User: The target is cyclic pyranopterin monophosphate synthase.

Target sequence: MPDQHEGGGRLTHVDESGAARMVDVGDKPVTTRTAAASGRVLVSPAVVELLRGEGVPKGDALAVARIAGIMGAKQTPSLVPLCHPLAISGVTVDLEVTDESVDIVATVRTTDRTGVEMEALTAVSVAALTVVDMVKAVDKGAVITDVRVESKSGGRSGDWAR

Starting minibinder sequence: GEEEERERRRNQRLLFRLLVELFELLFGRKAGLGVTDEDIDAVLKKIEAVILKLPAPDLKRIFRAAHAEFERRNQ

A model of the two together, with the target as the first chain:
Amino acid sequence: MPDQHEGGGRLTHVDESGAARMVDVGDKPVTTRTAAASGRVLVSPAVVELLRGEGVPKGDALAVARIAGIMGAKQTPSLVPLCHPLAISGVTVDLEVTDESVDIVATVRTTDRTGVEMEALTAVSVAALTVVDMVKAVDKGAVITDVRVESKSGGRSGDWAR
Amino acid sequence: GEEEERERRRNQRLLFRLLVELFELLFGRKAGLGVTDEDIDAVLKKIEAVILKLPAPDLKRIFRAAHAEFERRNQ
């Protein structure tokens, strides 16, 4: 009794024999689909001061991390082998410096047969890696945490939000 | 086809120019000439749109080339 439920009590990408496979999406309609994901990079007060401060132009680390996240979203099929290639029609990556972290939100849009939550997660993850890379000389202990899907819409099973 | 390849090359050149402009706004001589967050956001939005039109392998190569060109101009 393999069945029609994506994720409904069964592992995705595993057939009845236990072999890995890509999910067949040929029966799914082409719709506008979106997903949002978030994550956070915990950083030292020294890093917060630098990212907010006067000695560094405001956008330099955040602008590069934003671009990296967008590039990362497009690389999702080469990073997550069982994800379908998608033509992404929109990506935003927003980064905010808080008292203890850089908070990241990515939103991805496509018109296709499958959702883009993995692309949103990848965007957040690559942006977070870029933030870590940029701050590691000052803060060896930076922590990427709380990477998660926040919402998805446009799929057959309806919208979901955390 | 040949038309797709011409469009790809146009987008590659556009991305290169926009990235050099971004580096100049952030780190270059323009950084001290009244550059606003709005100026930076406008360039970023154009970069984001062009990135969506290009294959992923092109993006890293072009980013590195633009950064190298920025460094050459500012040495």

Expert: All structures here are modelled, and the binding effects are predicted from them rather than measured.

User: What does the binder mutation D41E do?

Expert: It is predicted to strengthen binding. Asp41, on the binder's second helix, forms a salt bridge with the target's Arg66, and Glu41 keeps it. The longer side chain may reach the arginine more comfortably, although binder Ala56 loses contact with target Gln75. This candidate becomes the template, the design on which further mutations are made.

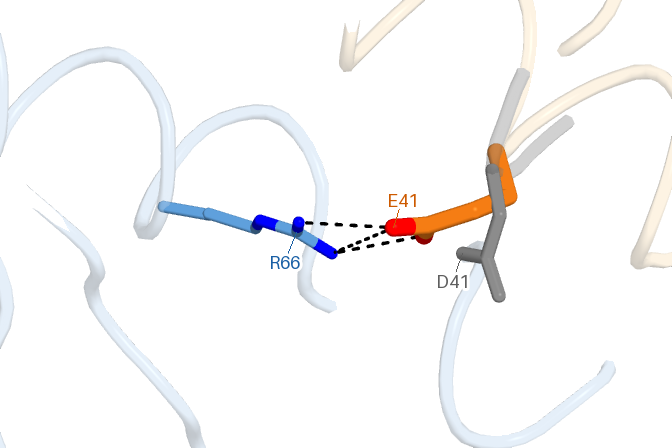
D41E beside Arg66, with the old side chain in gray, the new one in orange and target residues in blue. Dashes in these pictures mark polar contacts in a single prediction; the text goes by what most predictions agree on, which may be fewer bonds.

User: What about L19Y, on the first helix?

Expert: The predicted effect is neutral. Leu19 only grazes the target's Ile67, while tyrosine rests against it. Binder Ile51 also trades target Lys74 for Ile70. These shifts bring no net advantage, so the template keeps Leu19.

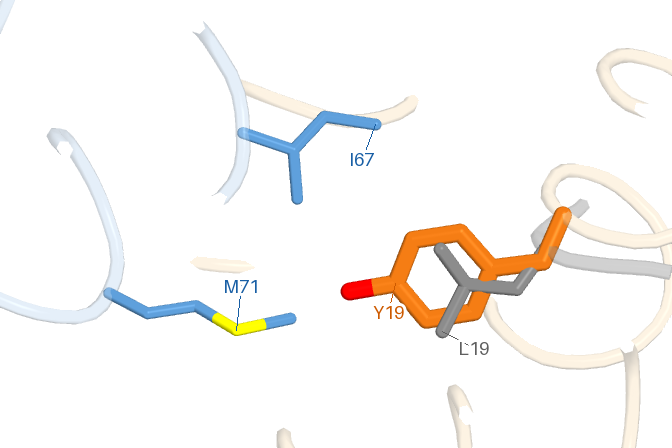
L19Y with target residues Ile67 and Met71.

User: How do L52D and L59Y fare together?

Expert: This candidate underperforms in silico. In the template, Leu52 on the second helix brushes target Lys74 and the stretch from Ile88 to Val91, while Leu59 on the third lies against target Met71 and Lys74. The mutant cannot be placed reliably, and neither mutation can be blamed alone.

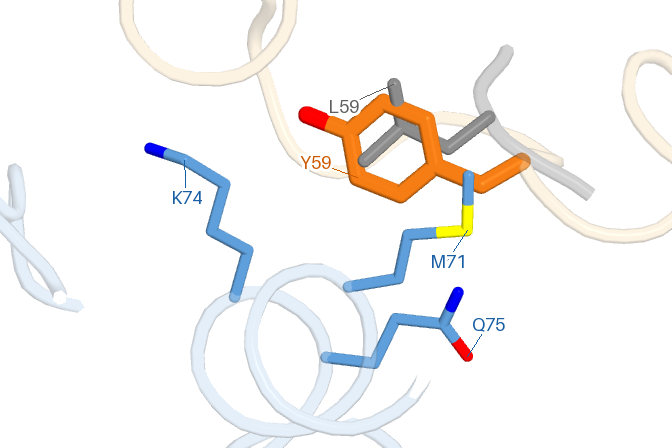
L59Y with target residues Met71, Lys74 and Gln75.

User: And L26K with L52Y?

Expert: The predicted effect is strongly negative. Binder Leu26, on the first helix, normally sits against target Ala63. A charge at that nonpolar contact could be costly, as could a bulky ring at position 52, but there is no trustworthy structure to check either idea.

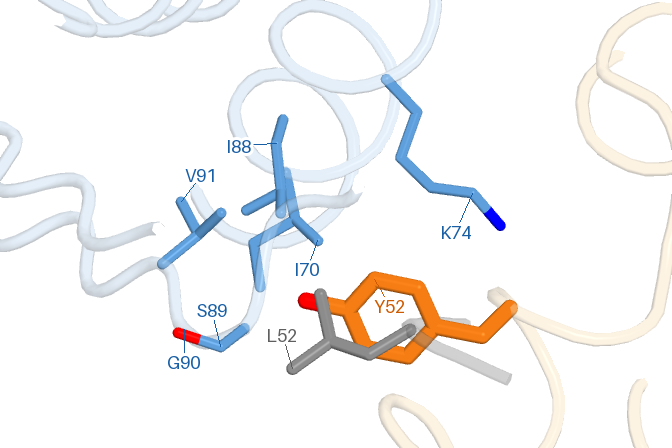
L52Y with target Ile70, Lys74 and Ile88 through Val91.

User: What happens with L59V alone?

Expert: It is predicted to weaken binding. Valine is shorter than leucine and may not reach the target's Met71 and Lys74 as well, though the candidate's placement is too uncertain to show this.

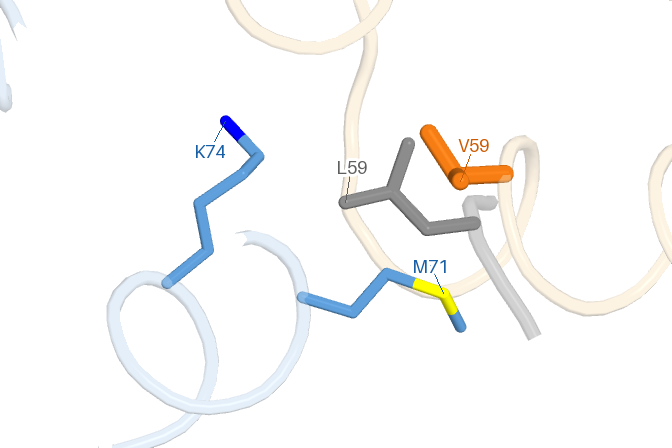
L59V beside the target's Met71 and Lys74.

User: How does D37Y compare with the template?

Expert: It is inferior by the score. Asp37, on the binder's second helix, has no consistent partner on the target, and the tyrosine variant yields no dependable complex. The contacts do not explain this result.

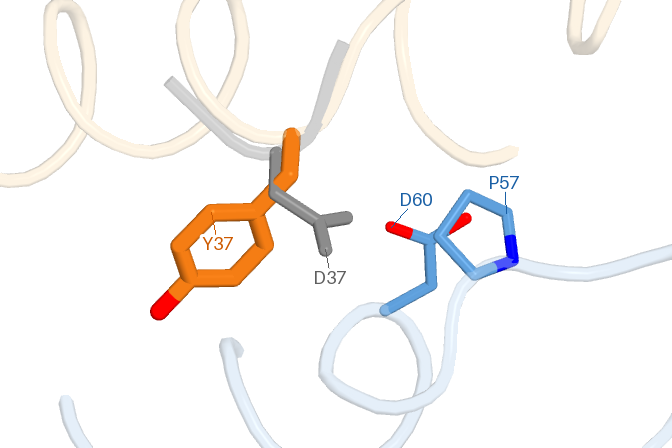
D37Y with target residues Pro57 and Asp60.

User: What does L59I do?

Expert: It underperforms badly in silico, with no reliable binding arrangement. Isoleucine, like valine, branches close to the backbone, which may suit this helical site opposite target Met71 and Lys74 poorly. The template still carries only D41E.

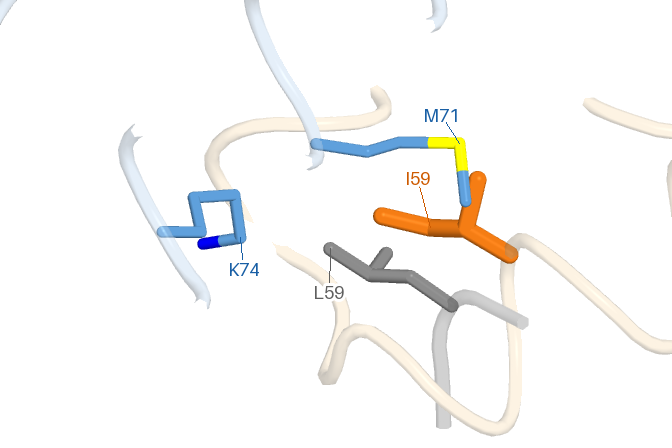
L59I beside the target's Met71 and Lys74.

User: And L59D?

Expert: The predicted effect is strongly positive. Aspartate keeps leucine's contact with target Met71 and forms a salt bridge with Lys74, whose charge leucine could not complement. Nearby, binder Ile51 exchanges its packing against Lys74 for a backbone hydrogen bond to it, and binder Leu52 settles against target Lys74 and Gly90. The charge pair plausibly helps seat this whole region. L59D joins D41E in the template.

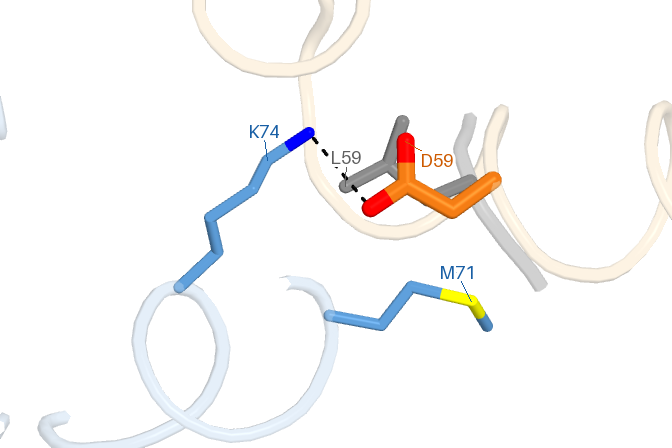
L59D beside the target's Met71 and Lys74.

User: What is the effect of R29W?

Expert: Binding is predicted to weaken. Arg29, on the binder's first helix, touches target Pro57 and Asp60, whereas tryptophan finds no lasting contact. Binder Phe63 also loses target Val64. A flexible, positive side chain probably suits the surroundings of the acidic Asp60 better than a rigid ring does.

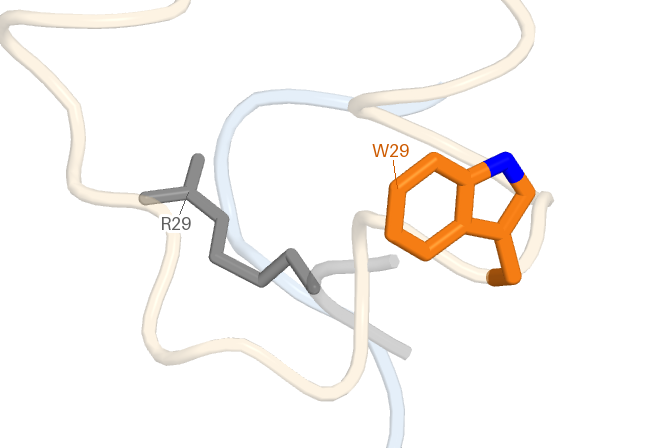
R29W, with the old binder laid onto the new pose and no target residue close enough to draw.

User: How about L22K together with L26Q?

Expert: The pair is far inferior by the score. On the first helix, Leu22 skims target Ala63 and Ile67, and lysine lies more fully against Ile67. Gln26 keeps leucine's contact with target Asp60 but loses Ala63, while binder Ile51 gains contact with target Lys74. Both mutations put polar groups near a nonpolar patch, a likely cost that cannot be divided between them.

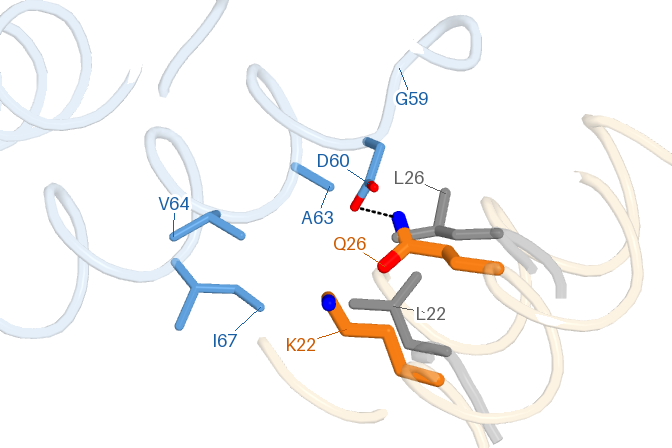
L26Q and L22K with target Gly59, Asp60, Ala63, Val64 and Ile67.

User: What do L26R and A56V do together?

Expert: They are predicted to weaken binding greatly. Arg26 gains a salt bridge with target Asp60 but gives up Ala63. On the third helix, Val56 keeps alanine's contact with target Lys74 and adds Gln75. Elsewhere, the bridge between binder Glu48 and target Arg66 disappears. The losses may outweigh the gains, so a new salt bridge has to be judged with the rest of the interface.

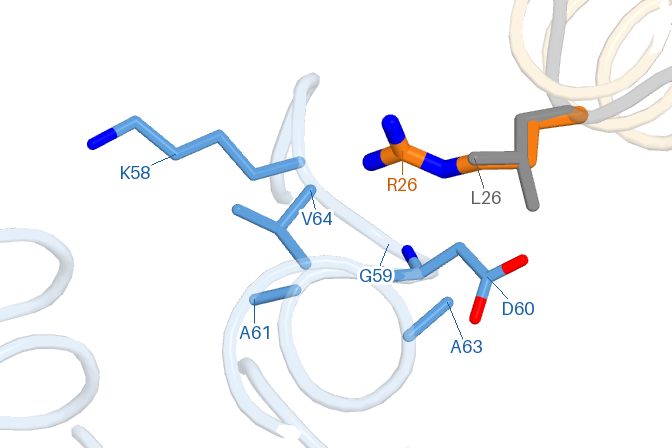
L26R with nearby target residues, including Asp60, Ala63 and Val64.

User: And P55Y with D59W?

Expert: This candidate underperforms by a wide margin in silico and has no credible docked structure. Pro55, in a binder loop, only lightly meets target Lys74, but Asp59 pairs with its charge. Tryptophan cannot form that salt bridge, though replacing the loop's proline may also matter.

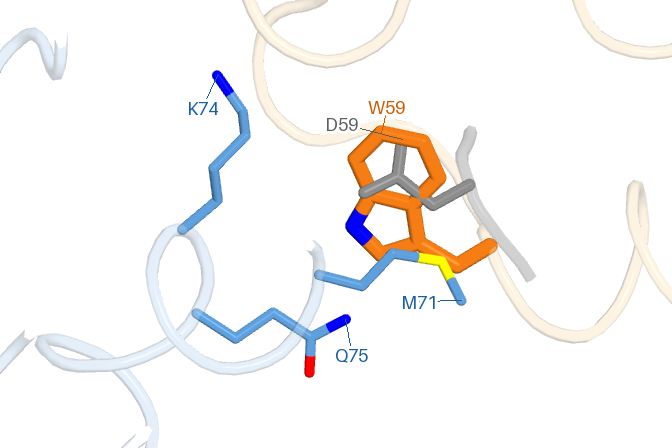
D59W with target residues Met71, Lys74 and Gln75.

User: What about D59F by itself?

Expert: The predicted effect is sharply negative. The new contacts are uncertain, but this time the loss belongs to position 59 alone. Phenylalanine could in principle suit target Met71, yet it adds bulk and offers Lys74 no negative charge. The template keeps Asp59.

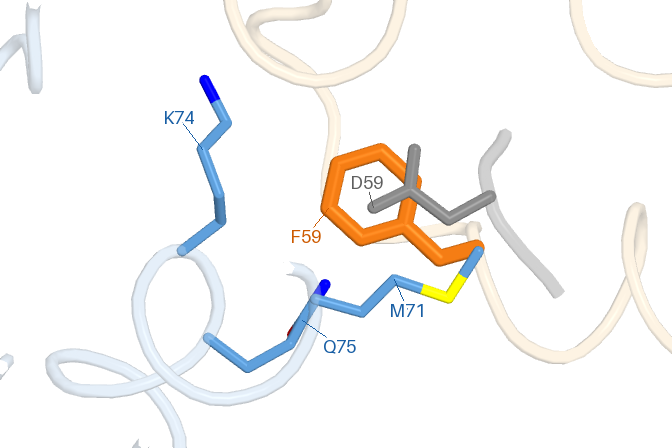
D59F with target residues Met71, Lys74 and Gln75.

User: How does the combination of P57E and K60L fare?

Expert: It outperforms the template in silico. Both positions lie on the third helix, and residue 57 makes no persistent target contact before or after. Lys60 only grazes target Met71, whereas leucine nestles against it, although binder Phe63 loses target Val64. Leucine is a natural hydrophobic partner for methionine, and replacing proline may affect the helix, so neither gets sole credit. Both mutations enter the template.

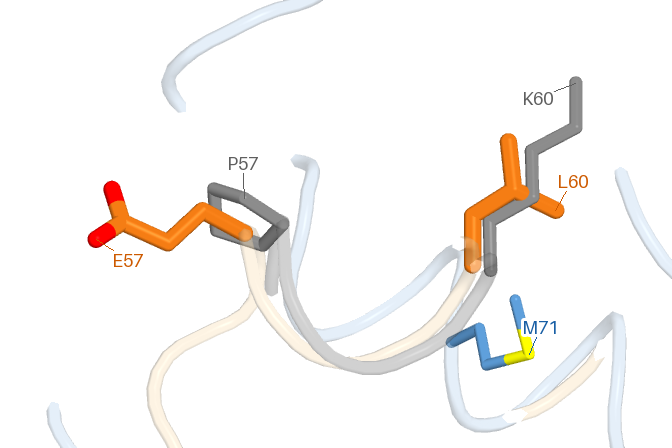
K60L and P57E with the target's Met71.

User: What happens with I40V and L52F?

Expert: Their predicted effect is negative. On the second helix, Val40 loses isoleucine's faint contact with target Asp60. Phe52 retains leucine's contacts with target Lys74, Ile88 and Gly90 and adds Ile70 and Val91, while binder Ile51 also reaches Ile70. Broader contact does not ensure a better fit: the ring may crowd the site, or the smaller valine may be responsible. Neither mutation is kept.

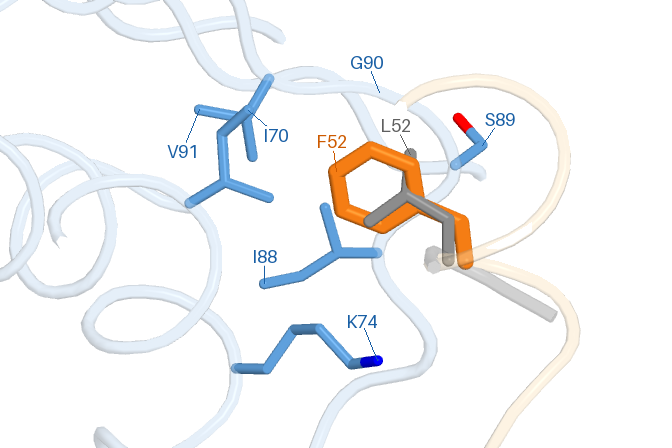
L52F with target Ile70, Lys74 and Ile88 through Val91.

User: What does L19Y do on the current template?

Expert: It comes out about level by the score. Tyrosine again makes fuller contact with target Ile67 than leucine does. Binder Ile51 gains target Ile70 and Met71, and binder Phe63 also reaches Met71, but Leu60 loses it. The contacts seem to be redistributed without benefit, and Leu19 stays.

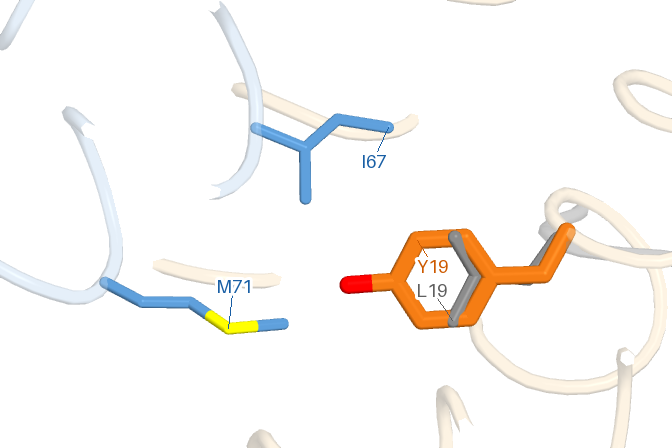
L19Y beside the target's Ile67 and Met71.

User: And A42R?

Expert: Predicted binding is essentially unchanged. Neither alanine nor arginine at this second-helix position engages the target consistently, which probably explains the tolerance. The template keeps Ala42.

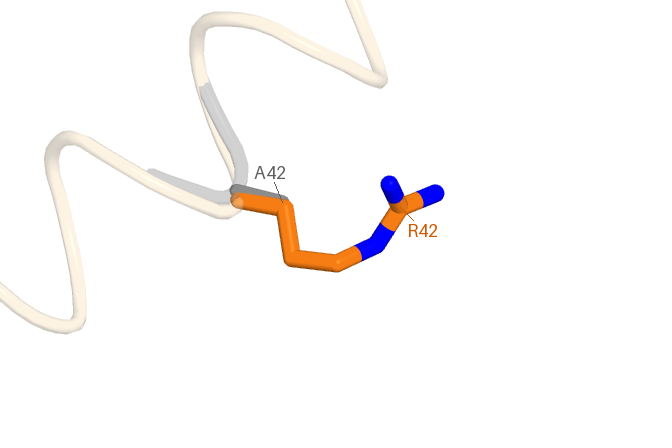
A42R, with no target residue close enough to draw.

User: Which candidate is best overall?

Expert: The one carrying D41E, P57E, L59D and K60L, which is far superior to the starting design by the score and has a confidently modelled interface.

Its sequence is: GEEEERERRRNQRLLFRLLVELFELLFGRKAGLGVTDEDIEAVLKKIEAVILKLPAEDDLRIFRAAHAEFERRNQ

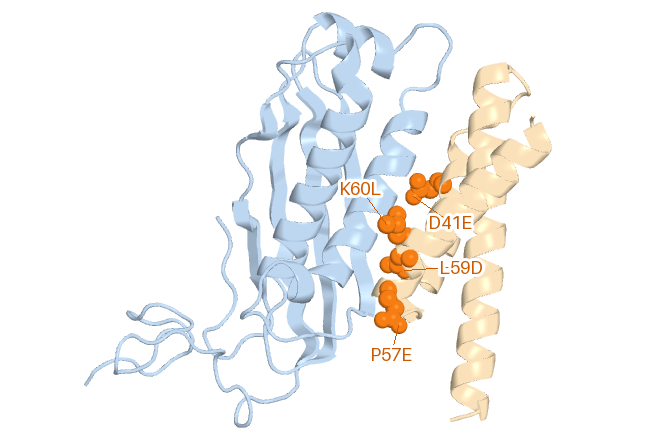
The whole final complex, with the target in pale blue, the binder in pale orange and side chains that differ from the start as orange spheres.

User: What does this target want from a binder?

Expert: The predictions favor acidic partners for the target's Arg66 and Lys74, combined with hydrophobic contact along the helix that bears them. Binder Glu41 and Glu48 pair with Arg66, with glutamate preferred to aspartate at 41. Binder Asp59 pairs with Lys74, which also hydrogen bonds to the backbone of binder Ile51 and Leu54. Near target Asp60, the binder supplies positive side chains, Arg29 and Lys30, with Arg29 forming a salt bridge.

Leucines provide much of the nonpolar contact in the favored design. Binder Leu26 and Leu44 cover target Ala63, binder Leu44 and Phe63 meet target Ile67, binder Leu52 rests on target Ile88 and Gly90, and binder Leu60 lies against target Met71.

The predictions argue against valine, isoleucine or aromatic residues at binder position 59, tryptophan at 29 and tyrosine at 37. They also disfavor candidates with polar or charged replacements for Leu26, or acidic or aromatic replacements for Leu52, though those mutations appear only alongside others.